The target was a Bro-N domain-containing protein, possibly just one domain of it: MNIVAKSDLNFQGKAIVPVSGMSGIWLTSAEIANALQYKSAKSVTNLFNQNADEFTSGMTQVIESVTSGNYRKNVRVFSLRGAHLIAMFARTDVAKEFRRWVLDILDREMMHSPIAKQFTDEELISLCYQQLWMENSQKVCKELYPAMKQIRSELSGKLYDIANETRHMSERNKAVLIRETKHLDKSNFVVKRAQQMLAKLRGEEWIH

The starting design was a 74-residue minibinder: DKEGKKLLKSLYKENKRLIKEIEKKTGNKKVAKQLTKVYKKFKDEAEKSKDIIEAIIIMSPVNIVFKAHLKELN

Co-folded model of the target and the binder:
């Protein structure tokens, strides 16, 4: 989900143009230099080189770009986090404002993005089995309720509650689990073994 | 999974035993027939599964309810 269209980025009246064709927002050294009021992309490159040990692979990378005139060159690009860090080293008033602008964009993206994954694939599979347990318990309780009611068992009320009162909760949880299990690592033995259960959870026919 | 197959087999045996005990305690063959029908329905579903964990999950609620009813009768 992209909350801010890449063509809508504007800092202090300057259009900021992200690199096309990349997942997420990535800025060239030249775009950052322009935003920071440097005359040359070399100023940004120097800040990076002087502080390279602080940049992670998620903050910067080198890509091949086709420029005007159709020739190719290697260009260093920075994510929003990388651009923020460059501005930390710049230490000017414009850099301070640029950092705030970047943080505002990141905050808007966090409001609309899922929180970083909190469960391993194995934990998600365990939760899927728990969901299957609940669904089967509801089905069992539904099937046994008439017999237990006929003999006036004290259990009949509990069976009715499990079969009927918990269903909306399990349906809501099912939708979450289907969404969160779309990209499980099928080389993981636990995930591989669970494929029939996952197909049933999703309402799919098991295909071997 | 060897341990899972052992558990599933024991669930089948235990469920049949519980139905017989419930029949004895209640004197009600109609209810025992209904419990057997439900047990067989879920056993058939469990046997269709190639996932042993899923099969155990299918049979365990049946076992839990039968045990709870027998405890109520005692």
């Amino acid at each position: 989900m992209n909350i801010v269209a890449k063509s809508d980025l504007n800092f202090q009246g300057k259009a900021i143009v992200p690199v096309s064709g990349m997942s997420g927002i990535w800025l060239t050294s030249a775009e950052i230099a322009n935003a920071l009021q440097y005359k040359s992309a070399k100023s940004v490159t120097n800040l990076f080189n002087q502080n390279a040990d602080e940049f992670t692979s998620g903050m910067t990378q080198v890509i091949e770009s086709v420029t005007s005139g159709n020739y190719r060159k290697n260009v260093r690009v920075f994510s929003l986090r990388g651009a923020h860090l460059i501005a930390m080293f710049a230490r000017t008033d414009v850099a301070k404002e640029f950092r705030r602008w970047v943080l505002d964009i990141l905050d808007r993206e966090m409001m609309h993005s899922p929180i970083a994954k909190q469960f391993t694939d194995e934990e998600l599979i365990s939760l899927c089995y728990q969901q299957l347990w609940m669904e089967n318990s509801q089905k069992v309780c539904k099937e046994l309720y008439p017999a237990m009611k006929q003999i006036r068992s004290e259990l009949s009320g509990k069976l009715y509650d499990i079969a009927n009162e918990t269903r909306h909760m399990s349906e809501r949880n099912k939708a979450v689990l289907i969404r969160e299990t779309k990209h499980l690592d099928k080389s993981n033995f636990v995930v591989k073994r669970a494929q029939q259960m996952l197909a049933k959870l999703r309402g799919e026919e098991w295909i071997h | 999974d060897k341990e899972g197959k052992k558990l599933l087999k024991s669930l089948y045996k235990e469920n049949k035993r519980l139905i017989k005990e419930i029949e004895k305690k209640t004197g009600n063959k109609k209810v025992a027939k209904q419990l057997t029908k439900v047990y067989k329905k879920f056993k058939d579903e469990a046997e269709k599964s190639k996932d042993i964990i899923e099969a155990i999950i299918i049979m365990s609620p049946v076992n839990i309810v039968f045990k709870a009813h027998l405890k109520e009768l005692n």

The site was a mostly helical surface of the target. Y129, L132 and W133 lay at one end, near Q196 and K200. V140 and L144 formed a hydrophobic middle, edged by K139 and E143, and A147, M148, I151 and L155 lay at the other end, beside a loop carrying S153 and E154. The binder covered this surface with its second and third helices and the loop between them. All structures and all changes in binding described here came from computation, with nothing measured at the bench. Each trial was built on the best design so far, the incumbent, and compared with it.

Trial 1 made the replacement V38H in the binder's second helix, where valine rested against target E143 and L144. The variant came out behind in the prediction and was dropped. It could not be placed reliably on the target, so there were no new contacts to inspect. A larger, polar ring probably fitted poorly against the leucine.

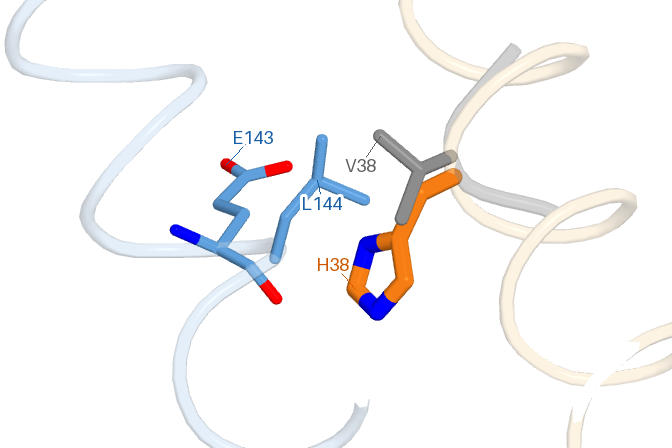
Binder V38H beside target E143 and L144, with the old side chain in gray, the new one in orange and target residues in blue. Here and below, any dashes link polar atoms that lie close in one sampled model; only those that persist from model to model count as bonds in the text.

Trial 2 tested K48H near the end of the same helix, where lysine only grazed target Q196. The replacement was predicted to be tolerated, with no real gain, and was not kept. Histidine made equally little contact with Q196, suggesting that this position contributed little with either side chain.

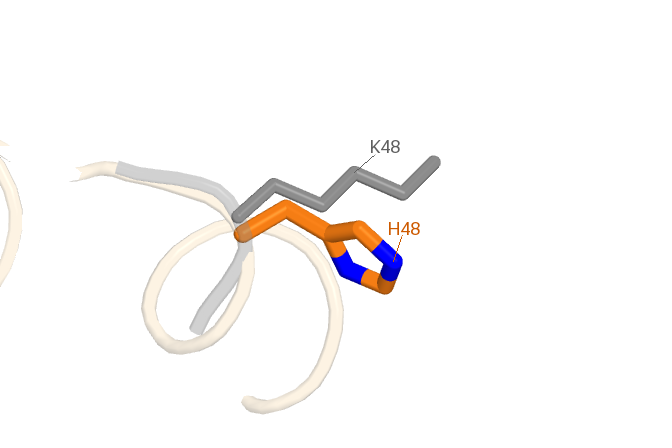
Binder K48H, with no target residue near enough to be drawn.

Trial 3 combined V38A with E45Q. The valine had touched target E143 and L144, while the glutamate had formed salt bridges with target K139 and K200. The predicted effect was negative, and no dependable bound structure emerged. Alanine could have left a gap and glutamine would have removed a charge attraction, but the trial did not separate these costs.

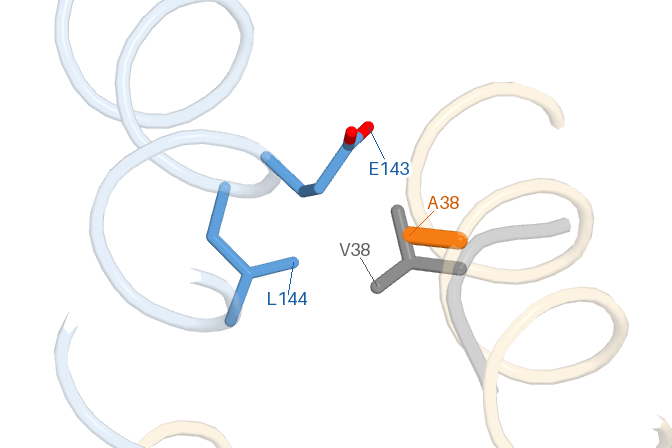
Binder V38A with target E143 and L144.

Trial 4 introduced F66Q in the third helix, replacing a ring that lay against target L144. Predicted binding was essentially unchanged, and the incumbent stayed. Glutamine made only glancing contact with target L144 and M148, while binder K41 gained packing against target E143. The phenylalanine was apparently peripheral enough for a polar residue to stand in.

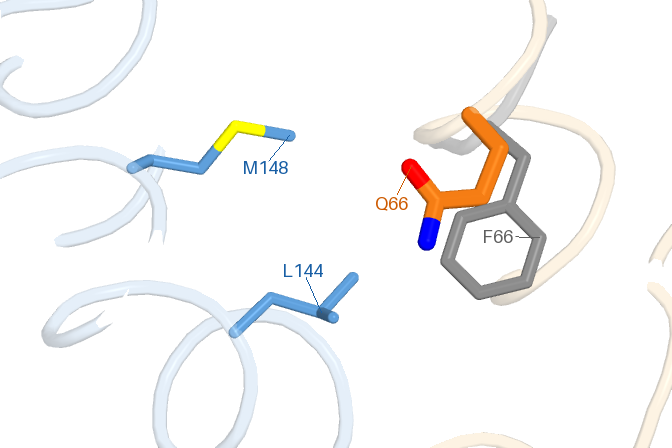
Binder F66Q with target L144 and M148.

Trial 5 paired Q34H with V38L, one turn apart on the second helix. The glutamine had contacted target A147, and the valine target E143 and L144. By the model, this variant was less likely to bind, and its position on the target was uncertain. Extra bulk may have kept the helix from seating, although either replacement could have been responsible.

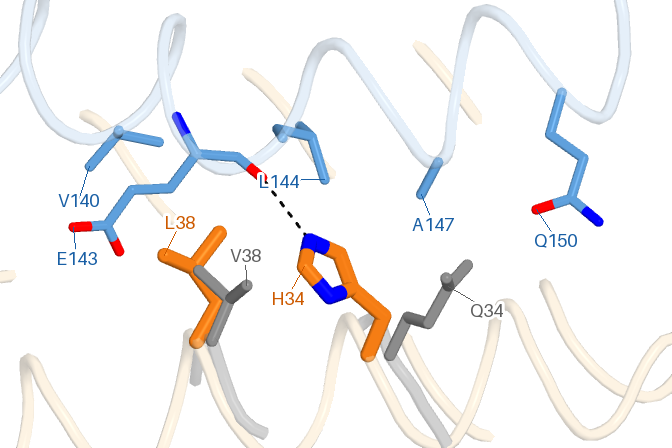
Binder Q34H and V38L with target V140, E143, L144, A147 and Q150.

Trial 6 reversed a charge on the third helix with E54R. The glutamate had leaned on target L132 and formed a salt bridge with target K200. The replacement was predicted to be damaging and gave no trustworthy complex. A plausible cause was repulsion between the new arginine and the target lysine.

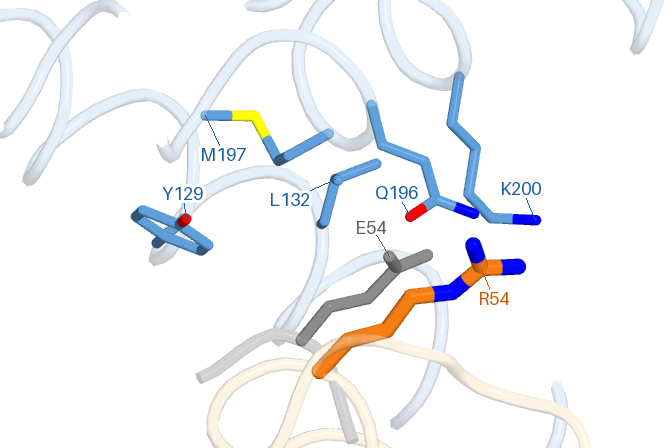
Binder E54R among target Y129, L132, Q196, M197 and K200.

Trial 7 made I57M, where the third-helix isoleucine touched target Y129, L132 and W133. The variant came out level in the prediction and was not adopted. Methionine kept only W133, and binder K50 and D51 lost their contacts with target Q196 and Y129. Farther along, binder Q34 gained a hydrogen bond to target Q150 and binder H69 reached target S153, so gains may have offset losses.

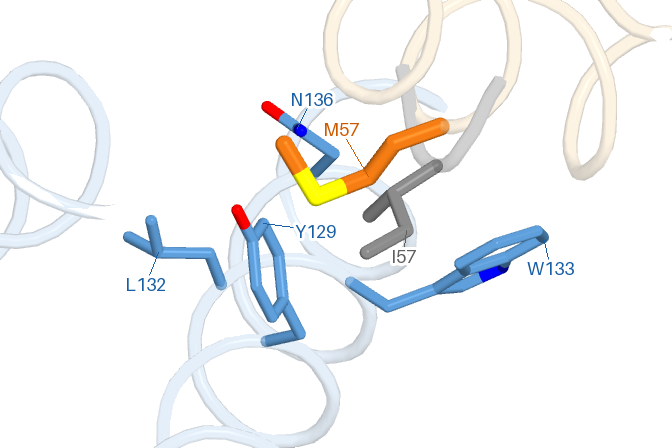
Binder I57M with target Y129, L132, W133 and N136.

Trial 8 used Q34N to shorten the side chain lying against target A147. It came out behind in the prediction, with no well-defined placement, and the starting design remained the incumbent. Asparagine kept the amide but offered less reach and a weaker preference for helices, either of which might have mattered.

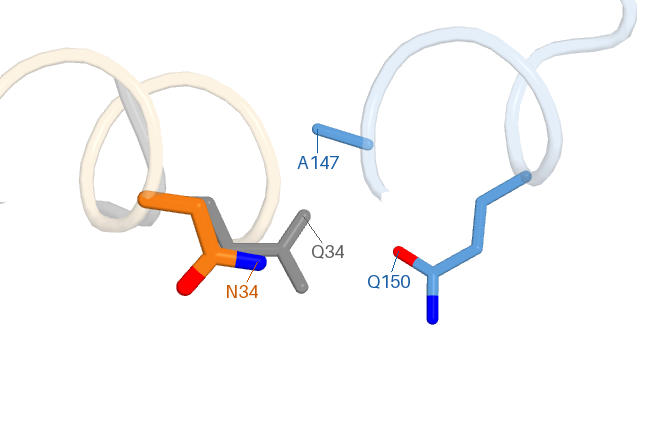
Binder Q34N with target A147 and Q150.

Trial 9 reversed a charge in the connecting loop with K50E. The lysine had hydrogen-bonded to target Q196 through its backbone. The predicted effect was strongly positive, and this variant became the incumbent. Glutamate retained that bond and added packing against target Q196 and H208. Elsewhere, binder K41 settled against target E143, while binder S60 and I64 lost contact with target W133. Closer seating of the loop may have helped, as may a negative charge near the target helix bearing R193 and K200, although no new salt bridge appeared.

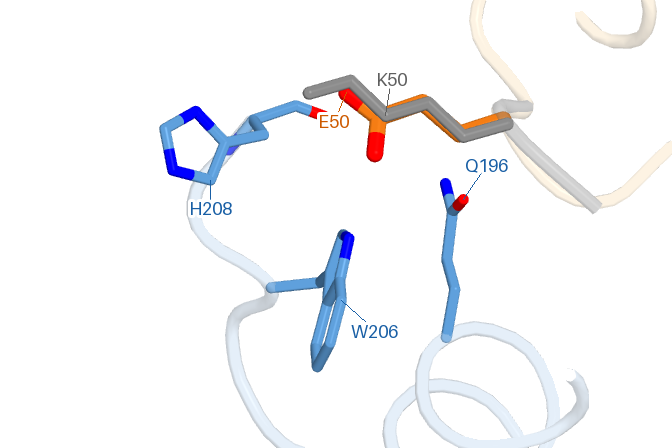
Binder K50E with target Q196, W206 and H208.

Trial 10 tested P61A on the design now carrying E50. The proline sat within the third helix, against target S137 and V140. The variant came out far behind in the prediction and had no reliable bound arrangement. Alanine usually suits a helix better, but here the proline's ring, or the local bend it can impose, probably matched the target surface.

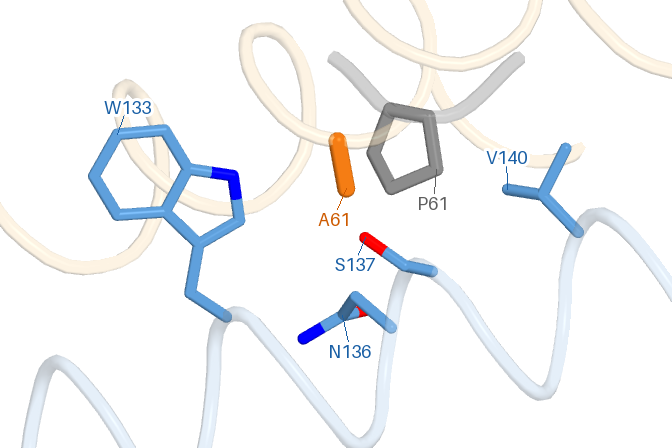
Binder P61A with target W133, N136, S137 and V140.

Trial 11 combined K41A and V65A. The lysine had both packed against target E143 and formed a salt bridge with it, while the valine had contacted target L144 and L159. The pair was predicted to be severely damaging, and the complex could not be modelled with confidence. Removing a charge pair and hydrophobic contact together was the likely cause, with each one's share unknown.

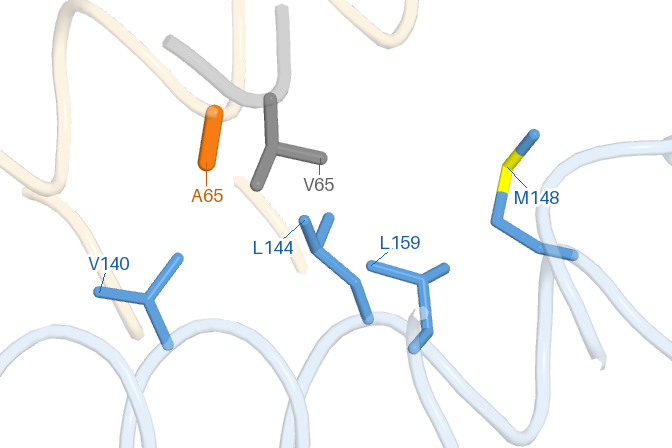
Binder V65A with target V140, L144, M148 and L159.

Trial 12 made E54F, replacing the glutamate that touched target L132 and paired with target K200. This was predicted to be advantageous, and F54 joined E50 in the incumbent. The ring lay against target L132, M197 and K200, while binder I57 lost its packing against target N136. Covering leucine, methionine and the hydrocarbon part of lysine was apparently worth more than the salt bridge. In that light, arginine's problem here was more likely its charge or fit than simply the loss of the bridge.

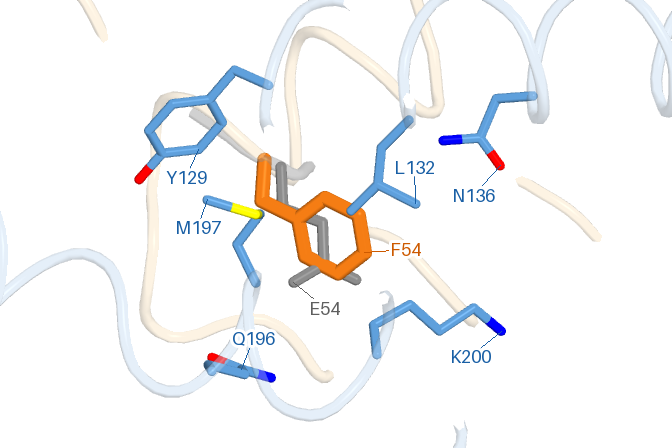
Binder E54F among target Y129, L132, N136, Q196, M197 and K200.

Trial 13 introduced I58S at a third-helix position that only brushed target N136. The predicted effect was neutral, so isoleucine stayed. Serine was similarly remote from N136. Binder S49 and S60 gained hydrogen bonds to target Q196 and W133, respectively, and binder I57 gained contact with target L132. Meanwhile, binder F42 parted from target E143, and binder E45 lost its bridge to target K139. These rearrangements seemed to cancel out.

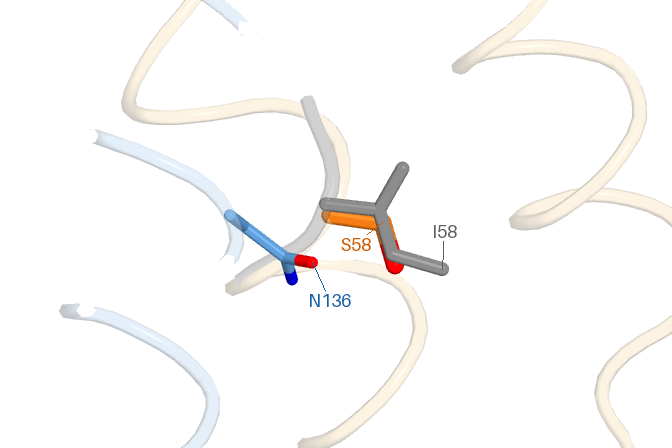
Binder I58S with target N136.

Trial 14 paired V31I on the second helix with H69L on the third. The valine had touched target I151, and the histidine target M148, I151 and L155. The variant came out ahead in the prediction, and both replacements were carried forward. Isoleucine reached target A147 and Q150 as well as I151, while leucine kept the histidine's partners. Broader coverage and a less polar side chain could each have suited this hydrophobic patch, but neither replacement was tested alone.

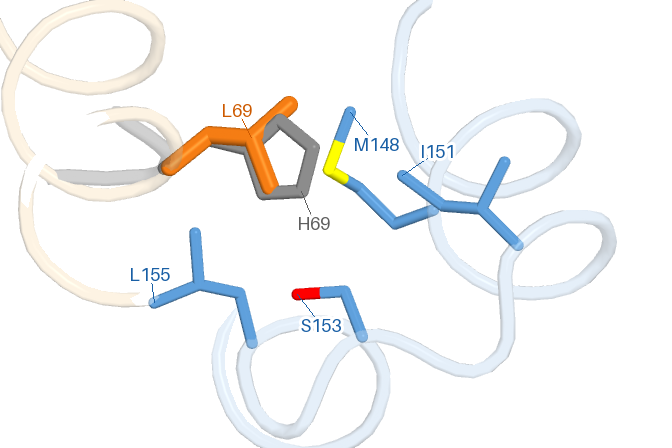
Binder H69L with target M148, I151, S153 and L155.

Trial 15 installed two tryptophans, D51W and F54W. The loop aspartate had packed against and hydrogen-bonded to target Y129, with a backbone hydrogen bond to target Q196. The phenylalanine had contacted target L132, M197 and K200. By the model, the variant was less likely to bind, and it was set aside. W51 lay against Y129, Q196 and M197 without the aspartate's hydrogen bonds, and W54 kept only L132 and K200. Binder E45, E50 and I53 also lost links to target K200, Q196 and Y129, respectively. The two large rings may together have crowded this end of the interface.

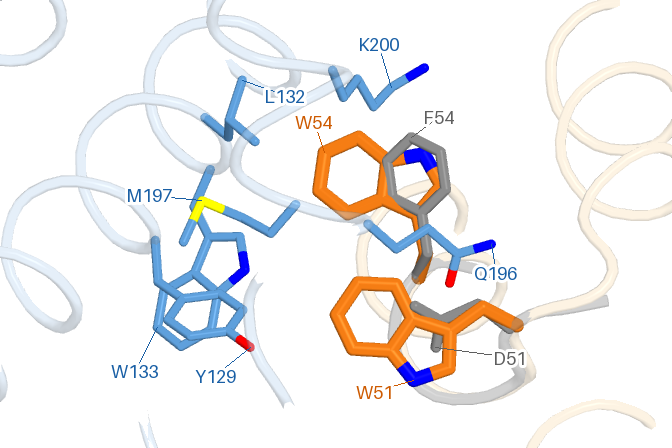
Binder D51W and F54W, with the old binder overlaid on the new pose, beside target Y129, L132, W133, Q196, M197 and K200.

Trial 16 tested E45F, where the second-helix glutamate formed a salt bridge with target K200. The predicted effect was strongly negative. Phenylalanine scarcely reached K200, binder E50 lost a hydrogen bond to target H208, and binder D51 and F54 lost packing against target Y129 and M197. Unlike the same exchange at position 54, this one appeared to give up a charge pair without finding a surface for the ring to cover.

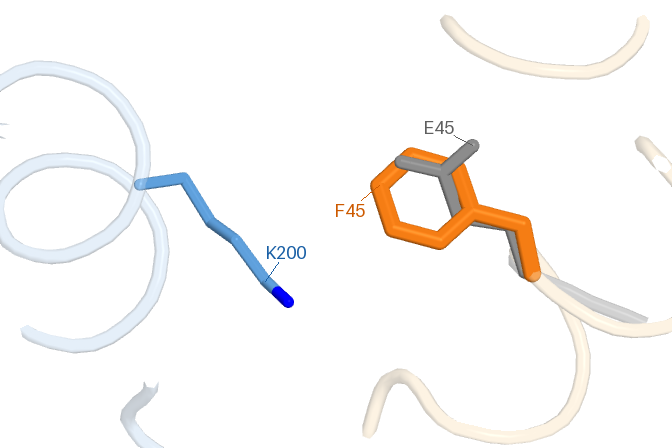
Binder E45F with target K200.

Trial 17 made A68W, enlarging a third-helix residue that touched target L155. It was predicted to be tolerated but no better, and alanine was retained. Tryptophan extended across target L155, L159 and I162, while binder D51 lost its backbone hydrogen bond to target Q196. There was evidently room for bulk, though the distant loss may have offset any benefit.

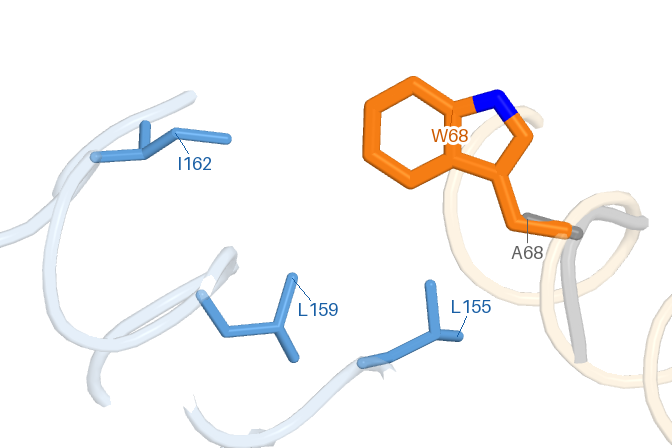
Binder A68W with target L155, L159 and I162.

Trial 18 introduced E72R near the binder's C terminus. The glutamate had rested against target S153 and E154, hydrogen-bonding to the serine and to the backbone of E154. The variant came out behind in the prediction. Arginine formed a salt bridge with E154 and touched target L155, but gave up those hydrogen bonds and approached the positive target K158. Binder P61 and V65 gained contact with target N136 and V140, whereas binder Q34 lost its hydrogen bond to target Q150, and binder V38 and F42 drew away from target E143. The new charge pair probably could not repay these losses.

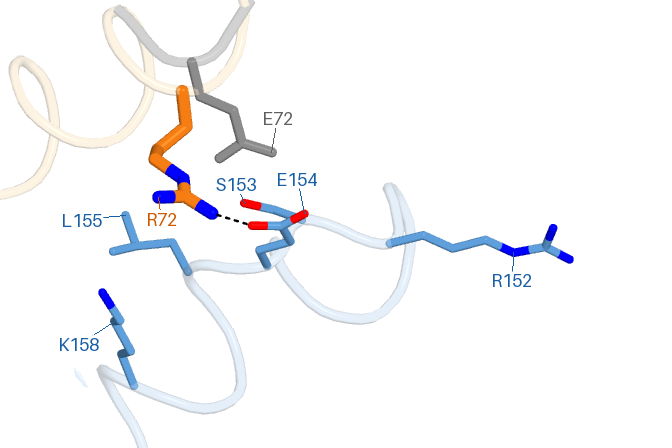
Binder E72R with target R152, S153, E154, L155 and K158.

The best design overall carried V31I, K50E, E54F and H69L: DKEGKKLLKSLYKENKRLIKEIEKKTGNKKIAKQLTKVYKKFKDEAEKSEDIIFAIIIMSPVNIVFKALLKELN

It came out far ahead of the starting design in the prediction, and its interface was modelled with confidence.

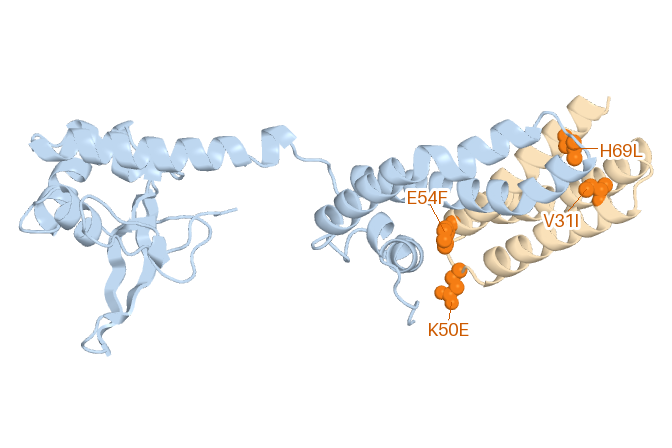
The whole final complex, with the target in pale blue, the binder in pale orange and the side chains changed by V31I, K50E, E54F and H69L as orange spheres.

For this target, the predictions favored a closely fitted hydrophobic strip with polar anchors around it. In the middle, binder V38, F42, P61, V62 and V65 covered the surface around target V140 and L144, and valine at 38 and proline at 61 were preferred to the alternatives tried. At one end, the favored arrangement put binder F54 against target L132, M197 and K200, with a hydrophobic residue at 57 against target W133. At the other, it put the aliphatic pair I31 and L69 around target I151. The favored polar residues on the binder were glutamate at 50 beside target Q196 and H208, glutamate at 45 paired with target K200, glutamine at 34 near target A147 and Q150, and glutamate at 72 bonded to the target loop. Binder K41 and D51 also looked worth keeping, although they, like V65, were changed only in combinations, and F42 and V62 were never varied.

Binder positions 48, 58, 66 and 68 each accepted a different side chain without predicted gain. The predictions argued against arginine at 54 or 72, phenylalanine at 45, alanine at 61, trimming 41 and 65 together, and placing tryptophans at both 51 and 54.